Scientist: The target is an HK97 gp10 family phage protein from Gammaproteobacteria: MPRQSIETARAEIRTTLEKLIEEATTVVDGYWIEFRMMNMKLQERERKEGAPEGYLRGNYGPRITVRTGKTYIEWVFYGPGRYGGRKKSWGERVAPRKGPVYQMSQFAKKAQPWELEMIEEAENKLRPLRYAIEHVHGAQAYLSRLLSKMDKTETETLNSEEQE

The starting minibinder is: MSEEEREEFEEARKAYLKRLLEIAEKYGVDPDEVPDFEDLIGLGFSSKEALKRQLALFVRIARSPDITEEELDFIRFFLMYFDSRNR

Colleague: Every structure and binding outcome here is a prediction, with no measurement behind it.

Scientist: How would E8R, M80S and R87E change the interaction with the target?

Colleague: They are predicted to weaken it greatly, so the starting design remains the template. The mutant has no reliable pose. In the template, helix 1's E8 pairs with target R45, helix 4's M80 packs against target W32, F35 and Y78, and the terminal R87 lies near target R63. Reversing E8's charge and shrinking M80 could each outweigh any relief of repulsion at 87.

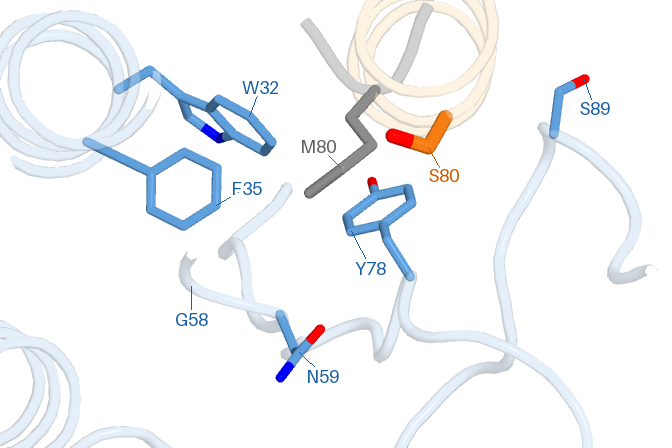
M80S near target W32, F35 and Y78, with the old side chain gray, the new one orange and target residues blue. Throughout, dashed lines are the polar contacts of just the one model drawn; a bond that most other predictions lack is treated as absent in the text.

Scientist: Would swapping the template for the F9G, A12E mutant improve our hit?

Colleague: No, it is a large predicted setback, with no convincing pose. In helix 1, F9 rests on target M37 and A12 on target E44. Glycine can destabilize a helix, and glutamate at 12 would face another negative charge, so either could be responsible.

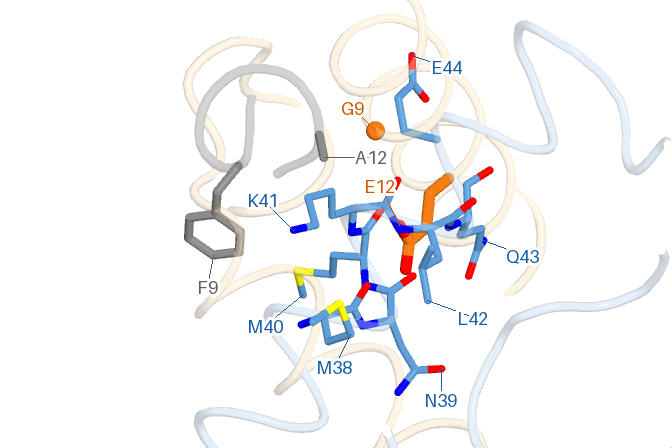
A12E and F9G, overlaid on the earlier pose, near target M40, K41 and E44.

Scientist: Do Y16R, L40N and L72I reduce the binder's affinity?

Colleague: Yes, predicted affinity falls sharply, and the placement becomes uncertain. Y16 in helix 1 lies against target M40 and Q43, L40 in helix 2 hydrogen-bonds through its backbone to target R36, and L72 in helix 4 touches target Y83. Trading an aromatic ring for a charge beside methionine may hurt, but the effects can't be separated.

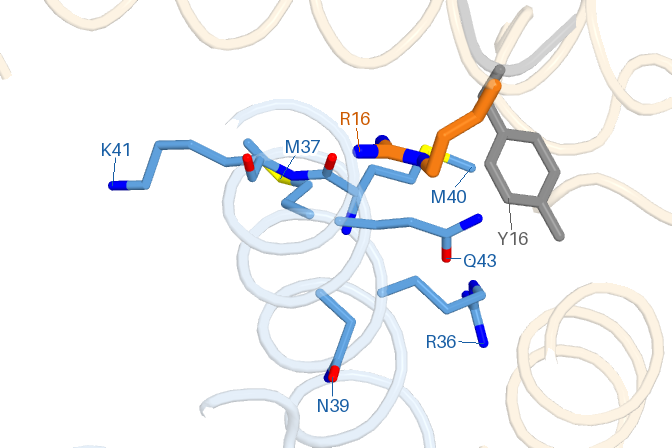
Y16R, overlaid on the earlier pose, near target M40 and Q43.

Scientist: How would F74D and R76N change the interaction?

Colleague: They are predicted to strengthen it, and this mutant becomes the template. Both sit in helix 4. F74 only packed on target Q43, whereas D74 hydrogen-bonds to it and forms a salt bridge with target R47. N76 gives up arginine's hydrogen bonds to target Y55, N59 and Y78. The binder also shifts, pairing its R19 with target E44. An acid plausibly suits this polar patch, though the credit belongs to the pair.

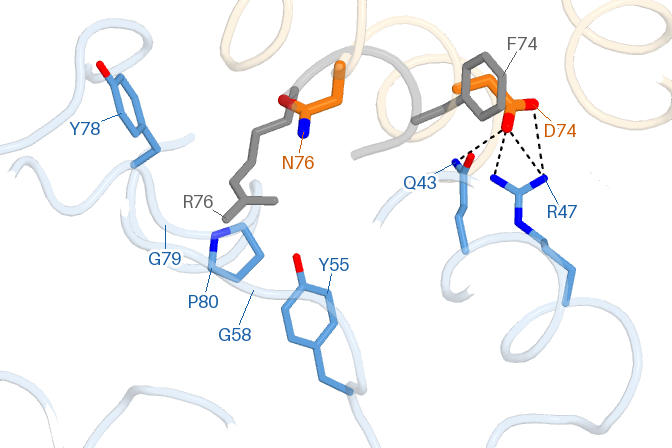
R76N and F74D near target Q43, R47, Y55 and Y78.

Scientist: Would swapping the template for the D73Q, F82Q, R87N mutant improve our hit?

Colleague: No, the prediction is a major setback. Helix 4's D73 forms salt bridges with target R47 and R57, while neutral Q73 merely rests on target Y55. Position 82 loses a faint touch on target R36, and N87 meets target T65. The pose moves, breaking the salt bridges of binder E8 and R19 too. I suspect the lost charge at 73.

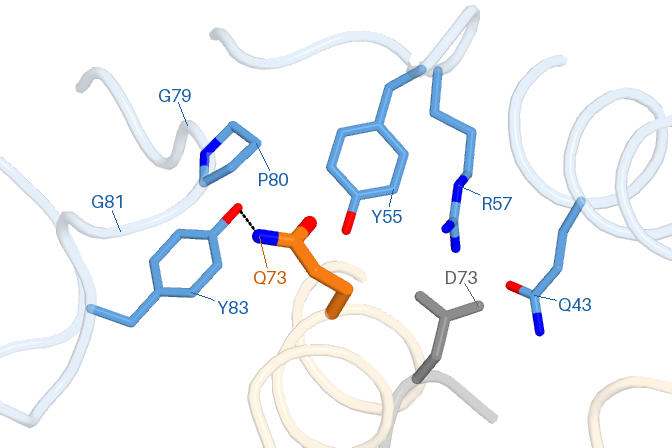
D73Q near target Q43, Y55 and R57.

Scientist: Do I41A and D74G reduce affinity?

Colleague: Yes, they are expected to reduce it. I41 in helix 2 packs on target R36 and hydrogen-bonds to it through the backbone; alanine holds neither contact. G74 only grazes target Q43, without aspartate's hydrogen bond or its bridge to target R47. The binder shifts, and its D73 also loses R47, suggesting that these polar contacts depend on each other.

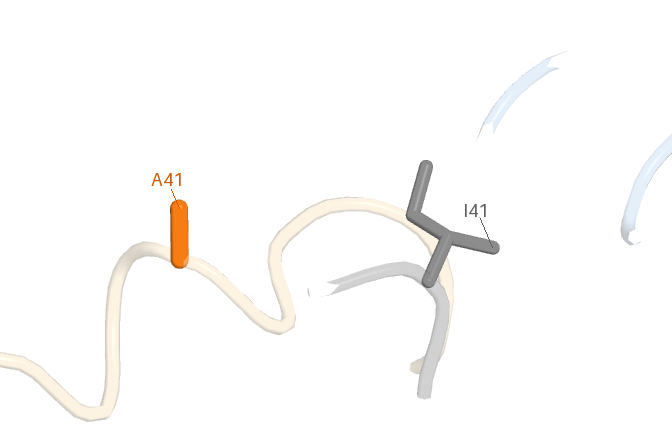
I41A, with the old binder overlaid on the new pose and no target residue close enough to draw.

Scientist: How would Y81F and S84Y change the interaction?

Colleague: They should strengthen it, by prediction, giving us a new template. In helix 4, Y81 hardly reached target R36, but F81 packs against R36, N39 and M40, with a backbone hydrogen bond to R36. S84 had no stable partner, while Y84 lies on target W32 and hydrogen-bonds to target D29. Dropping the hydroxyl may let ring 81 settle closer, though either mutation could drive the gain.

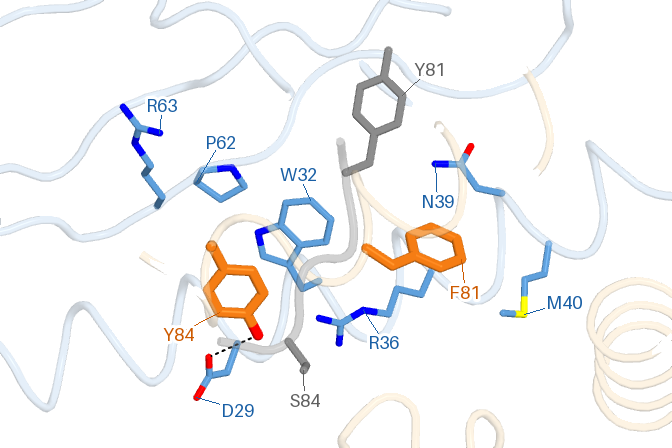
S84Y and Y81F, with the old binder overlaid on the new pose, near target D29, W32, R36 and M40.

Scientist: Would swapping the template for the F9I, R19F, M80H mutant improve our hit?

Colleague: No, it is a severe predicted setback, without a trustworthy pose. F9 covers target M37, M40 and K41, and M80 fits against the target's aromatic cluster, which a polar, rigid histidine may suit poorly. Helix 1's R19 bonds to target Q43 and E44, something phenylalanine cannot reproduce.

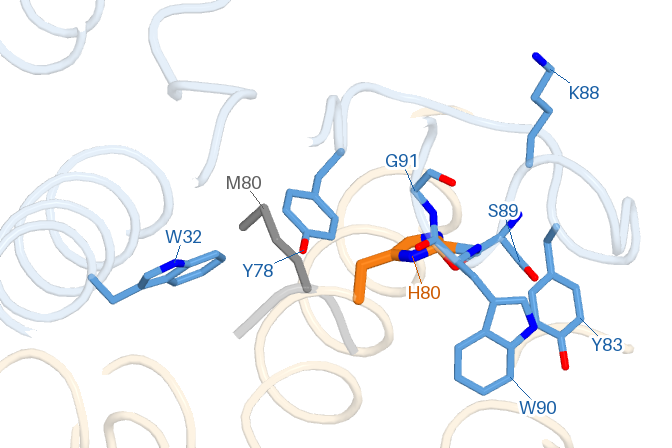
M80H near target W32, Y78 and W90.

Scientist: Do F9L, R19H and L43Y reduce affinity?

Colleague: Yes, heavily in the prediction, and no clear pose emerges. Leucine keeps position 9 hydrophobic, and L43, in a binder loop, has no lasting target contact to lose. Histidine is shorter than arginine and mostly neutral, so losing the bridge to target E44 is a plausible cause.

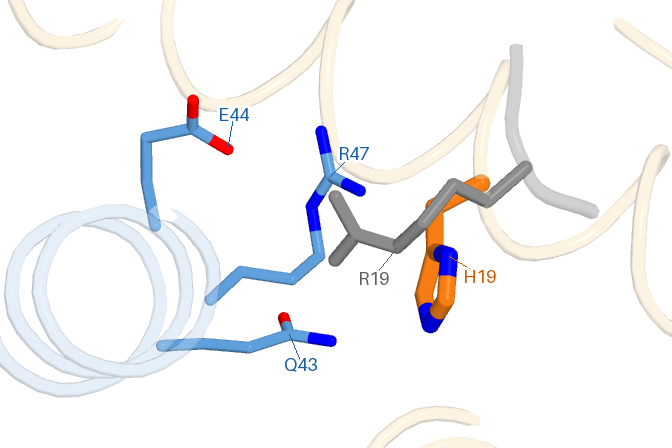
R19H near target Q43, E44 and R47.

Scientist: How would F77I and Y84S change the interaction?

Colleague: They are predicted to weaken it. F77 in helix 4 spans target N39, M40, Q43 and R57, while the shorter, branched isoleucine reaches only N39 and Q43. S84 still touches target W32 but loses the hydrogen bond to D29. Either loss might matter.

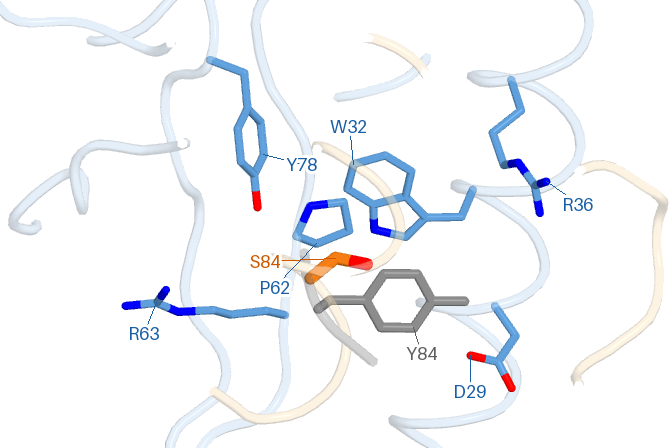
Y84S near target D29 and W32.

Scientist: Would swapping the template for the M80Y, F81E mutant improve our hit?

Colleague: No, it is a predicted setback. Y80 keeps methionine's partners, target W32, F35 and Y78, and adds Y83. E81 gains a salt bridge to target R36 but gives up packing on N39 and M40. The new charge pair may not repay that lost cover, or tyrosine may fit less comfortably.

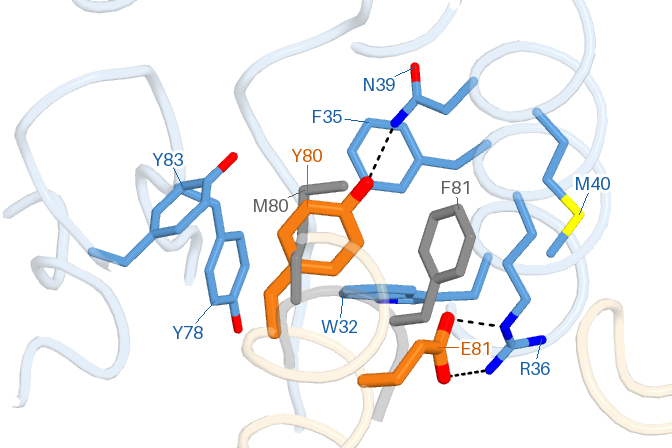
M80Y and F81E near target W32, F35, R36 and M40.

Scientist: Do R63D, F77M and Y84S reduce affinity?

Colleague: No, they raise predicted affinity, and this becomes the template. M77 keeps target N39, M40 and Q43, letting go of R57, and binder F81 now reaches target F35. Binder position 63, in helix 3, goes from brushing target R86 to brushing K88, where an acid may be more welcome. S84 only skims target W32 and its surroundings. Since Y84S also accompanied F77I, the difference between those mutants lies with M77, D63 or both.

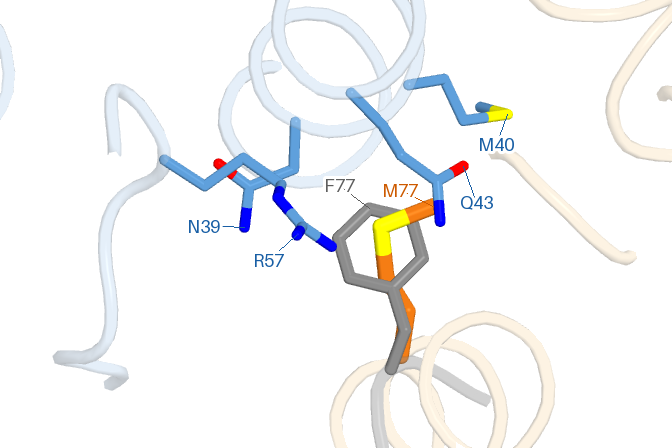
F77M near target N39, M40, Q43 and R57.

Scientist: How would D74W and M80N change the interaction?

Colleague: They would weaken it markedly, according to the prediction. W74 lies against target Q43 and R47 but loses aspartate's hydrogen bond and salt bridge. M80 contacts target W32, F35, Y78 and W90, whereas small, polar N80 keeps only Y78. Both sites seem to receive mismatched chemistry.

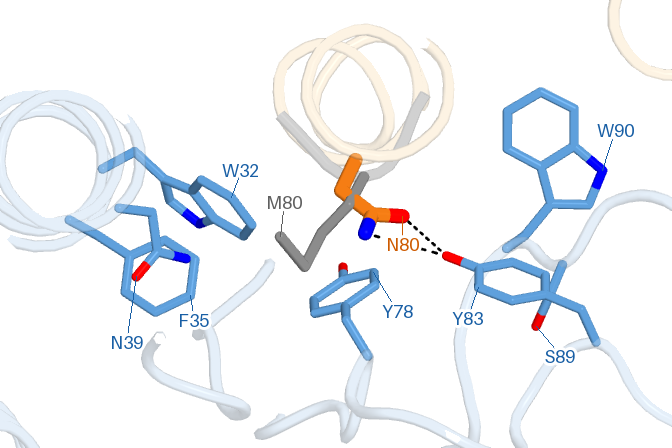
M80N near target W32, F35, Y78 and W90.

Scientist: Would swapping the template for the F9Q, R85L mutant improve our hit?

Colleague: No, it is predicted to be a lateral change, so the template stays. Q9 keeps target M37 and trades M40 for K41, while helix 4's position 85 loses only a glancing contact with target R36. Position 9 apparently needn't be aromatic, which points toward the accompanying mutations in the earlier mutants there.

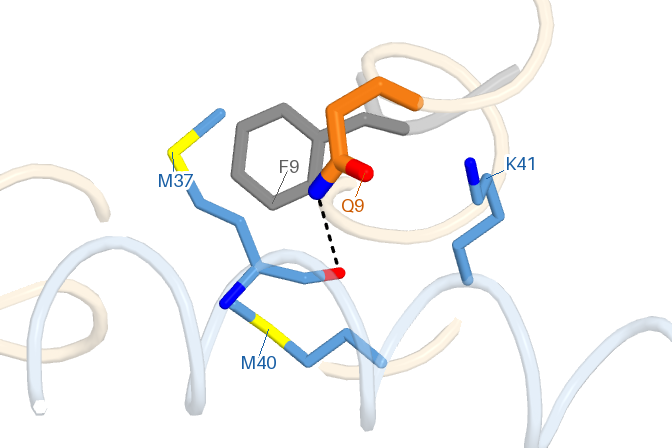
F9Q near target M37, M40 and K41.

Scientist: Do M1H and R19Q reduce affinity?

Colleague: Yes, the predicted drop is large, and the pose is unresolved. M1, at the binder's tip, touches target M37. Glutamine at 19 could still hydrogen-bond but cannot form a salt bridge with target E44. Every replacement of R19 comes with a steep decline, which suggests arginine matters, although none is made alone.

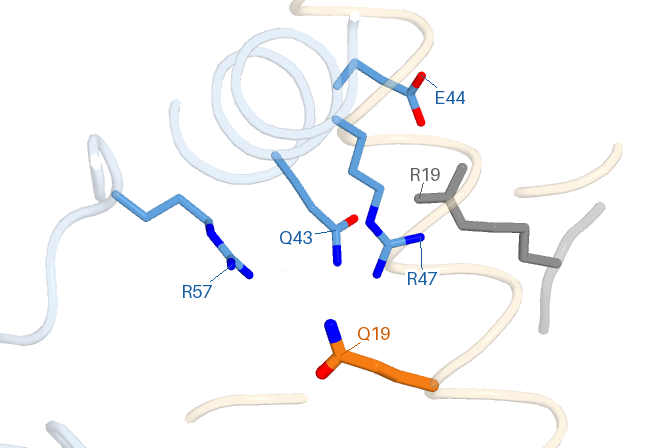
R19Q, overlaid on the earlier pose, near target Q43, E44 and R47.

Scientist: Which design is best overall?

Colleague: The one carrying R63D, F74D, R76N, F77M and Y81F, with position 84 back to serine. It is predicted to bind far better than the start, with a confidently modelled interface: MSEEEREEFEEARKAYLKRLLEIAEKYGVDPDEVPDFEDLIGLGFSSKEALKRQLALFVRIADSPDITEEELDDINMFLMFFDSRNR

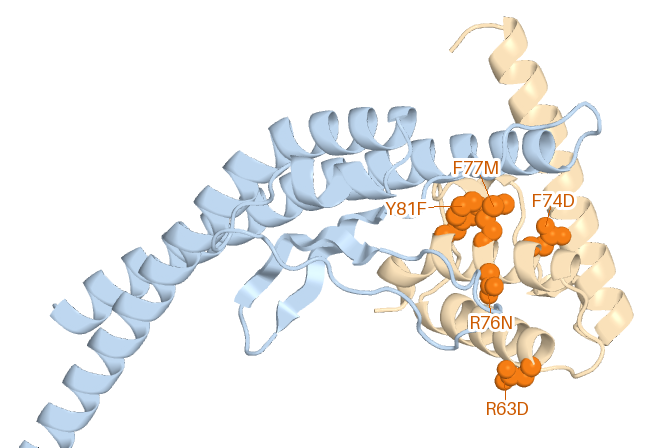
The whole final complex, with the target pale blue, the binder pale orange and side chains that differ from the start as orange spheres.

Scientist: What does this target want from a binder?

Colleague: The predictions favor a hydrophobic face on helix 4: flexible methionine at 80 against target W32, F35, Y78 and W90, methionine at 77 over N39, M40 and Q43, and phenylalanine at 81 against F35, R36 and M40. Beside it they favor complementary charges, with binder D73 and D74 facing target R47, D73 also reaching R57, binder R19 paired with target E44, and binder E8 with target R45. Binder Y16 and I41 add support at target M40 and R36, while positions 9 and 84 appear more tolerant.

They disfavor small or polar residues at 80, removing the charges at 19, 73 or 74, and placing an acid at 12 or 81. Because the mutations come in groups, each preference for a single position remains an inference.